# Designing a minibinder against a Hydrogenovibrio FliG domain protein

The target is a flagellar motor switch protein FliG C-terminal domain-containing protein from Hydrogenovibrio.

Target sequence: MKLGIKKLHENEWQVHIGNAMIRMDCFSLELLNIALEHLQALESGQEHSVLKSYVHLADHLMLLSPSDLQTLMRAVANEDVLILLLTANNPDLNEKVLSNTGGILAKQLQADLERTPMPNHEVAKAAIRRVIEKMYEFDGDGVIQVQAGEERYI

Starting 90-residue minibinder: SSLSKKEKKKLIKKLVKQAKKNPEVRDEFEKQVSQMSPEVRKQIEAVIKKLLKGDDDDDGFSEEILTLIIEGFLKVMVRLALKGKSVWIN

Here is the predicted structure of the unmutated complex.
Amino acid sequence: MKLGIKKLHENEWQVHIGNAMIRMDCFSLELLNIALEHLQALESGQEHSVLKSYVHLADHLMLLSPSDLQTLMRAVANEDVLILLLTANNPDLNEKVLSNTGGILAKQLQADLERTPMPNHEVAKAAIRRVIEKMYEFDGDGVIQVQAGEERYI
Amino acid sequence: SSLSKKEKKKLIKKLVKQAKKNPEVRDEFEKQVSQMSPEVRKQIEAVIKKLLKGDDDDDGFSEEILTLIIEGFLKVMVRLALKGKSVWIN
């Protein structure tokens, strides 16, 4: 009986559970991590918000270079970026995004951040998922580079 | 597919032995357990202690606790993989 995760190459992992094997990319691993956090909380009786896990996922935008962040923002809906920033509620992330947005759009985004009510949880999760899924798609295609940790053997 | 209680015990013994050999796995698993309620932590620690002593025939083990331990190790492996590290247990 096996349990393990083996890197096959840059954006391809092999997940083994018993006799089952699943190939996963980094985005799929992130979603698996969120699902496991939720299951652990349910089974241990802990209070847990799945949205909190998505907020942590949204903070991965901090890992992008300025030019890569600009590339990503051109490929996703402006509304999804707004919802992501509102939900993450991270002043450093807000500054990073605003400083990498064109002047007219930055003014619109700043104004919207100040006047837009918090979205419901399902809207927030969907927006974060769309932005982060695109980020990992571009990373896997070599369009941008997410700053990952060093590879280490165990 | 669903594992039997006996299969879960056997897997946990392998996982714990691997964790003893690998500080990154051990430390991350202990971090996760420390975030659980004190009651759940005590149950997990008791199960692991008994399984390491070879007390496999104790049918008093909670299947819910066995599942939590296995999911905890899977989460550890996922988190290490997201940091670029492979973890393998045969």
């Amino acid at each position: 009986m096996k349990l393990g995760i083996k890197k096959l190459h840059e954006n391809e992992w092999q997940v083994h559970i018993g006799n089952a094997m699943i190939r996963m990319d980094c985005f799929s691993l992130e979603l698996l991590n969120i699902a496991l956090e939720h299951l652990q909380a349910l089974e241990s009786g802990q209070e847990h918000s799945v949205l909190k896990s998505y907020v942590h996922l949204a903070d991965h935008l901090m890992l992008l270079s300025p030019s890569d962040l600009q590339t990503l923002m051109r490929a996703v809906a402006n509304e999804d970026v707004l919802i992501l920033l509102l939900t993450a509620n991270n002043p450093d992330l807000n500054e990073k995004v605003l400083s990498n947005t064109g002047g007219i759009l930055a003014k619109q985004l700043q104004a919207d951040l100040e006047r837009t009510p918090m979205p419901n949880h399902e809207v927030a999760k969907a927006a974060i998922r769309r932005v982060i899924e695109k980020m990992y798609e571009f990373d896997g295609d070599g369009v941008i580079q997410v700053q990952a940790g060093e590879e280490r053997y165990i | 597919s669903s594992l039997s209680k006996k299969e879960k015990k056997k897997l946990i013994k392998k996982l714990v032995k691997q964790a003893k050999k690998n500080p990154e796995v051990r430390d991350e698993f202990e971090k996760q357990v420390s975030q659980m309620s004190p009651e759940v932590r005590k149950q997990i620690e008791a199960v692991i202690k008994k399984l390491l002593k070879g007390d496999d025939d104790d049918d008093g083990f909670s299947e819910e606790i066995l599942t939590l331990i296995i999911e905890g190790f899977l989460k550890v492996m996922v988190r290490l993989a997201l940091k670029g590290k492979s973890v393998w247990i045969n």

The site comprises a target helix, running through L29, N33, L36, Q40 and E43, and neighbouring strands bearing L3, I5, W13 and H16. The binder lays its fourth helix across this surface, and its C-terminal strand pairs with the target backbone at L3 and I5. All structures and changes in binding described here come from computation, not experiment. Each variant is compared with the baseline, the best design so far, initially the starting sequence.

## The end of the fourth helix

The first variant is L82Y/N90D. Binder L82 rests against target L29 and E30, while N90 grazes the target's M1 and K2. Predicted binding is reduced, and no reliable complex emerges. Tyrosine may be too bulky here, but the two swaps cannot be separated.

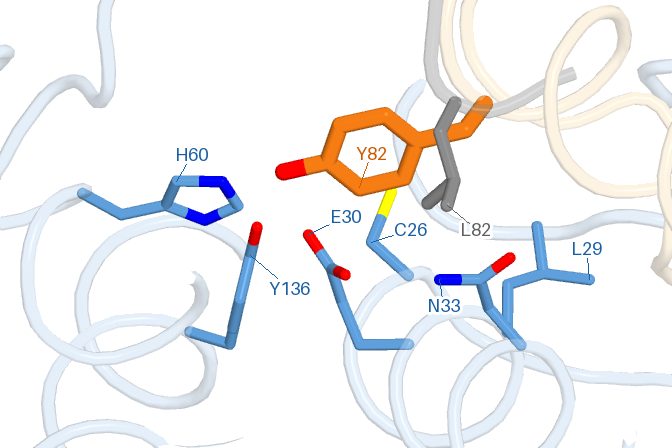
L82Y laid onto the earlier pose near target L29, E30 and N33, with the old side chain gray, the new one orange and target residues blue. Throughout, dashed lines are the polar contacts of just the one model drawn; the text goes by what most predictions agree on, which may be fewer bonds.

L82K changes only the leucine beside target L29 and E30. Predicted affinity falls, and the binder's placement becomes uncertain. Although lysine could pair with E30, the result suggests that nonpolar contact with L29 matters more.

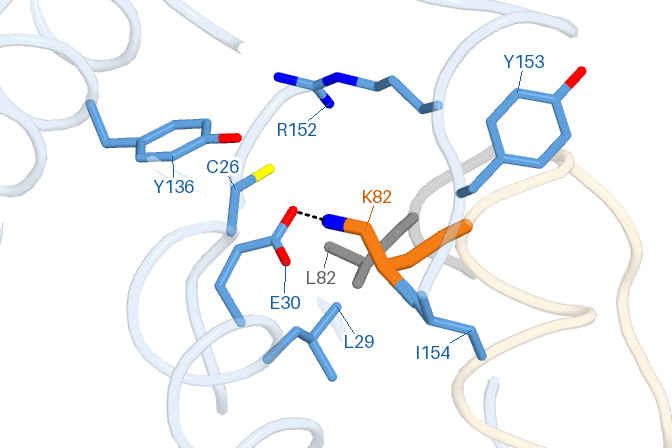
L82K with target C26, L29 and E30.

In N22Y/K83Y, binder N22 has no lasting target contact and K83 only brushes target E150. The predicted effect is negative, with no dependable binding mode. Such sparse contacts do not explain the result.

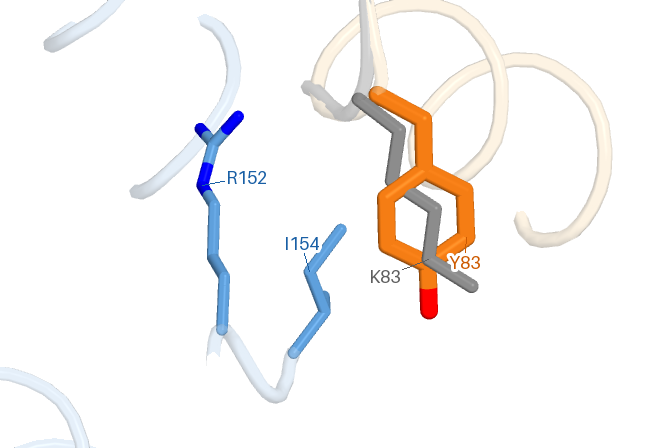
K83Y with target R152 and I154.

## The helical face and adjoining strand

E71D/L80V shortens binder E71, which lies near the like-charged target E43, and replaces L80, which makes no consistent contact. The pair is predicted to be harmful and leaves the complex ill-defined. Aspartate retains the potentially repulsive charge, though either swap could be responsible.

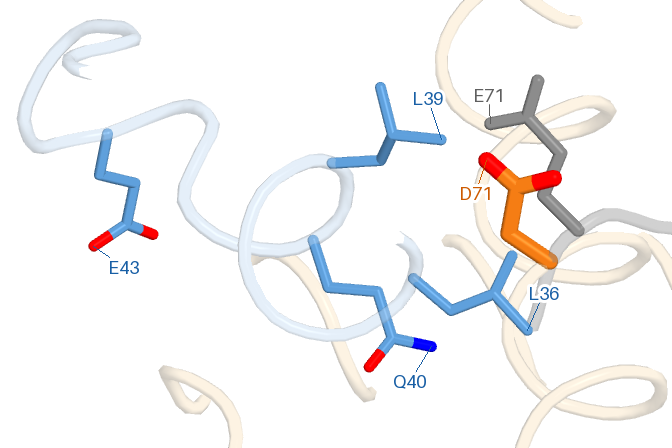
E71D with target L39, Q40 and E43.

G84N adds a side chain to a binder loop residue that skims target W13. Predicted binding is reduced, and the model settles on no clear arrangement. The turn into the strand may need glycine's small size or flexibility.

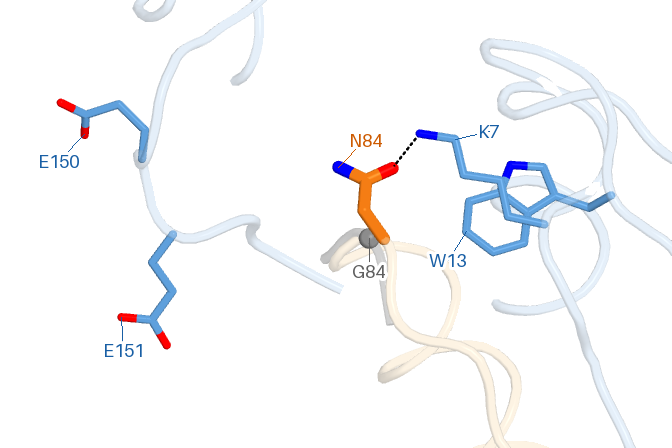
G84N with target K7 and W13.

K75F/M77I/W88N alters well-connected binder residues. K75 lies against target L36, forms a salt bridge with E37 and hydrogen-bonds to Q40; M77 covers target L3, G4 and I5; W88 meets target K2, G4 and H16. Predicted affinity falls, with no trustworthy docking. Losing tryptophan's broad surface is one plausible cause among several.

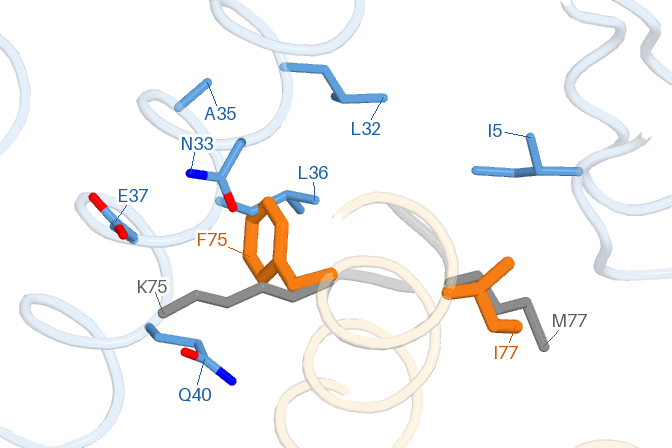
K75F and M77I laid onto the earlier pose, with target I5, L36, E37 and Q40.

In L68A/R79K/S86D, binder L68 contacts target Q40, E43 and S44, R79 bonds to target N33 and E37, and S86 hydrogen-bonds to the target's K7 backbone. The combination is predicted to diminish binding, and the orientation is unresolved. Alanine may leave a gap where leucine sat, although its effect is not isolated.

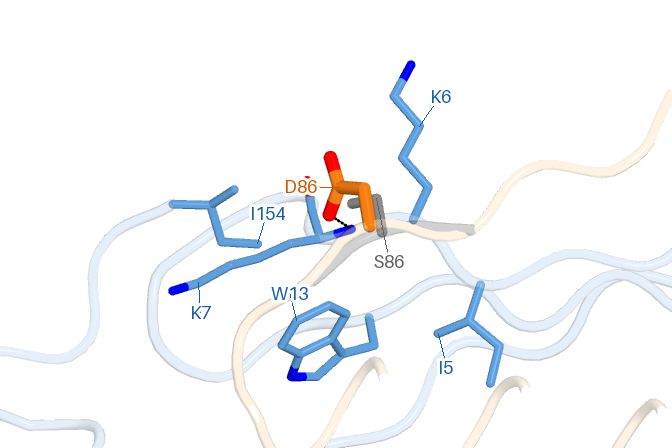
S86D with target K6 and K7.

E71I replaces the binder glutamate next to target E43 with a hydrophobic residue. Predicted affinity rises sharply, and this variant becomes the baseline. I71 nestles against target L39 and Q40, while binder T67 reaches target E43 and binder L74 reaches target L3. Some contacts disappear, including the salt bridge from binder K75 to target E37. Removing charge repulsion while adding nonpolar packing probably outweighs those losses.

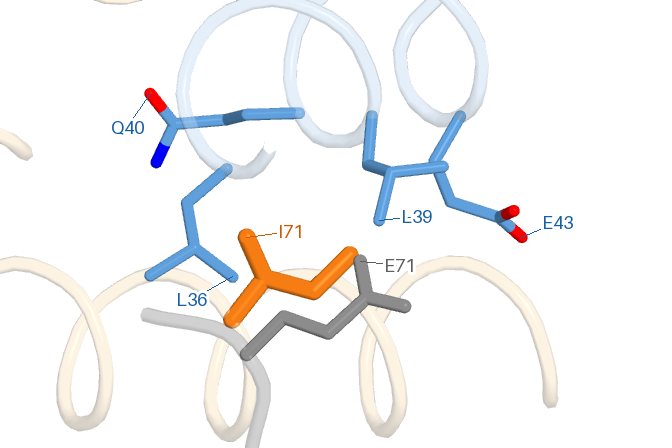
E71I with target L36, L39, Q40 and E43.

## Beside the target's strands

E64K/A81F/V87F changes binder E64, which touches target E43; A81, which sits against target I5 and W13; and V87, whose backbone pairs with I5. Predicted binding is greatly reduced, and no credible complex forms. The added rings may crowd the space around I5, but no single swap can be blamed.

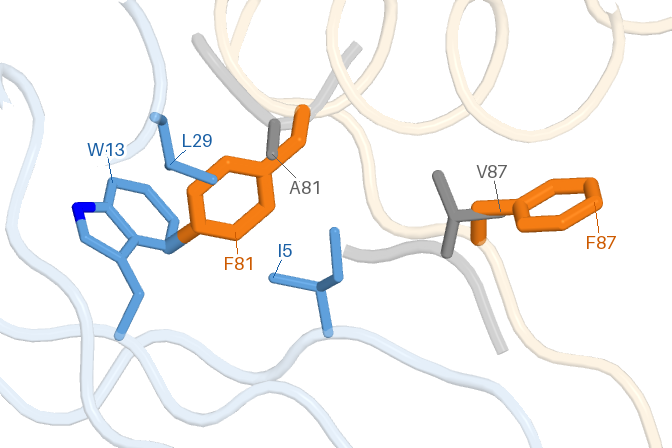
A81F and V87F with target I5, W13 and L29.

E64A/A81G/K85Q shrinks the same binder residues at 64 and 81 and replaces K85, which lightly touches target W13. Predicted binding is essentially unchanged, so the baseline stays. A64 still meets target E43, the G81 backbone hydrogen-bonds to W13, and Q85 grazes I5. Binder V87 gains side-chain contact with I5, while S86 loses its bond to target K7. These gains and losses may cancel.

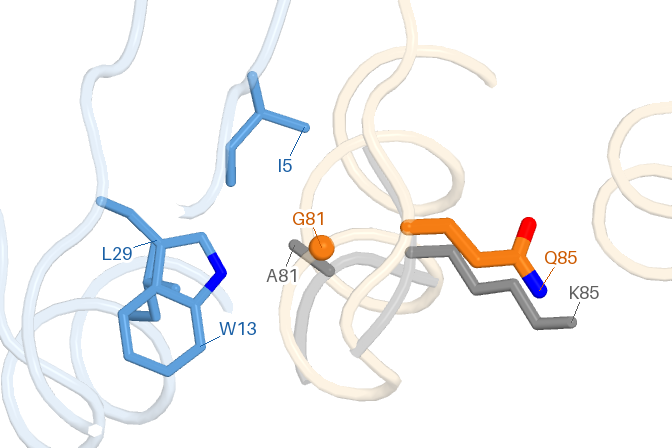
A81G and K85Q with target I5 and W13.

## Along the target helix

In F29K/K75L/S86D, binder F29 has no persistent target contact, K75 meets target L36, E37 and Q40, and S86 bonds to the target's K7 backbone. The set is predicted to be harmless but offers no gain, and is not kept. L75 lies along target N33, L36 and E37, and binder R79 regains its salt bridge to E37. D86 keeps the backbone bond and touches target K6. Position 75 apparently does not require a charge.

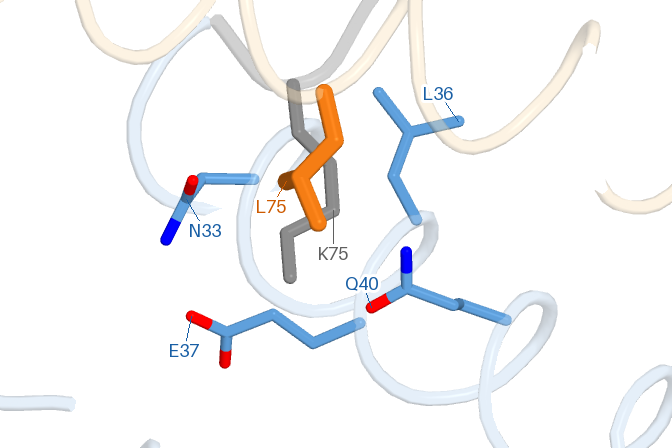
K75L with target N33, L36, E37 and Q40.

L82K now enters the I71 baseline, where binder L82 again lies by target L29 and E30. The predicted effect is strongly negative, and the binder finds no convincing position. The same direction in two backgrounds supports a need for nonpolar contact here.

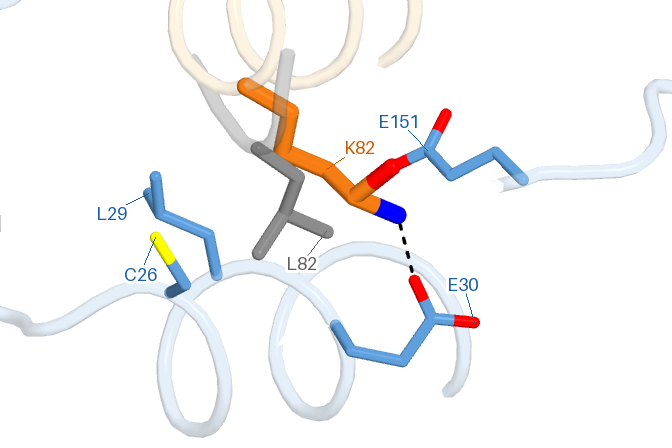
L82K with target C26, L29 and E30.

E64Q/K75L/R79K acts along the binder helix: E64 touches target E43, K75 meets target L36, E37 and Q40, and R79 only skirts target N33 and Y153. Predicted binding is improved, and all three swaps are carried forward. Q64 hydrogen-bonds to the backbone of E43, L75 covers the same residues as the lysine did, and K79 hydrogen-bonds to N33 and forms a salt bridge with E37. Less negative charge near E43 and better polar pairing may both contribute.

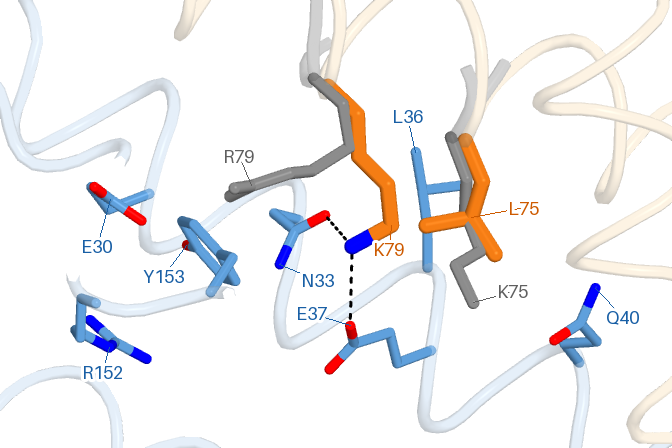
K75L and R79K with target N33, L36, E37 and Q40.

L75F/I89G replaces binder L75, against target L36, E37 and Q40, and I89, which meets target L3 through both backbone and side chain. Predicted affinity falls steeply, with no well-defined complex. Glycine probably weakens the strand and removes its packing, and phenylalanine may fit poorly; their shares are unknown.

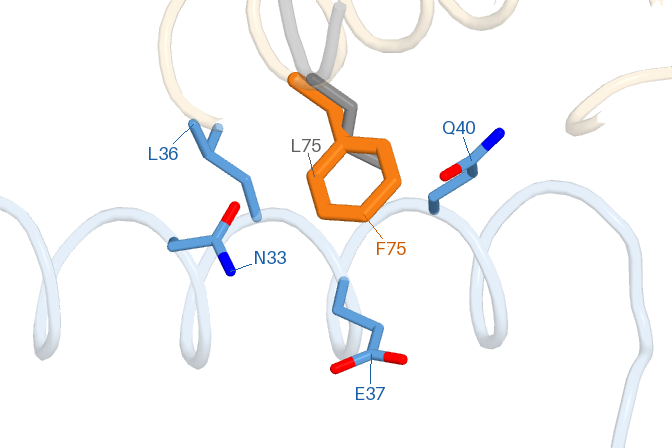
L75F with target L36, E37 and Q40.

L75I/K83R/I89V revisits those two binder positions and changes K83, which lacks a stable contact. Predicted binding is about the same, and the baseline stands. I75 and V89 preserve their predecessors' contacts, R83 brushes target I154, and binder K79 loses its hydrogen bond to target N33. Similar aliphatic side chains seem able to do the same work at 75 and 89.

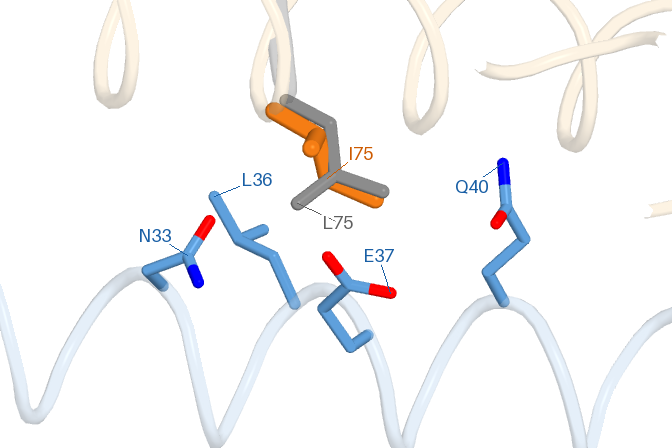
L75I with target L36, E37 and Q40.

## The rim of the site

S37P/K83R changes binder S37, a loop residue in glancing contact with target Q46, and the unengaged K83. The pair is predicted to boost binding and is kept. Binder P37 and M36 settle against target S44, and R83 against target Y153, while binder Q64 and T67 lose packing with target E43. Proline may steady the loop, but it is never tested alone, and R83 also makes a new contact.

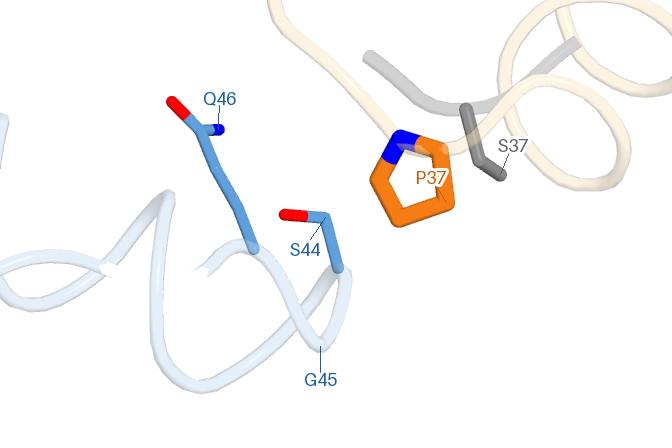
S37P with target S44, G45 and Q46.

## What the target asks of a binder

The best design overall carries S37P/E64Q/E71I/K75L/R79K/K83R. Its modelled interface is confident, and its predicted binding is greatly improved over the start.

Final sequence: SSLSKKEKKKLIKKLVKQAKKNPEVRDEFEKQVSQMPPEVRKQIEAVIKKLLKGDDDDDGFSEQILTLIIIGFLLVMVKLALRGKSVWIN

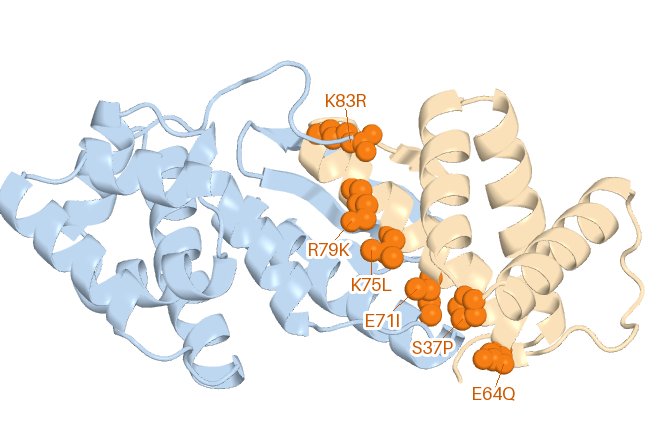
The final complex, with the target pale blue, the binder pale orange and side chains that differ from the start as orange spheres.

The predictions favor a largely nonpolar binder face along the target helix, formed by L68, I71, L74, L75, V78 and L82. The clearest evidence is for isoleucine rather than glutamate at binder 71, near target L39 and E43, and leucine rather than lysine at 82, near target L29. Position 75 accepts leucine or isoleucine. Polar partners suit the edges, with binder Q64 bonding to the target's E43 backbone and K79 to target N33 and E37. Binder P37 and R83 add rim contacts, though their support comes only as a pair.

Beside the target's strands, the models favor keeping binder M77, a small residue at 81, glycine at 84, and the V87–W88–I89 strand, with valine also tolerated at 89. They argue against an acidic residue at 71 or lysine at 82. Aromatic rings at 75, 81, 82 or 87, and smaller replacements such as L68A, W88N or I89G, also look best avoided, although that evidence comes only from combined swaps.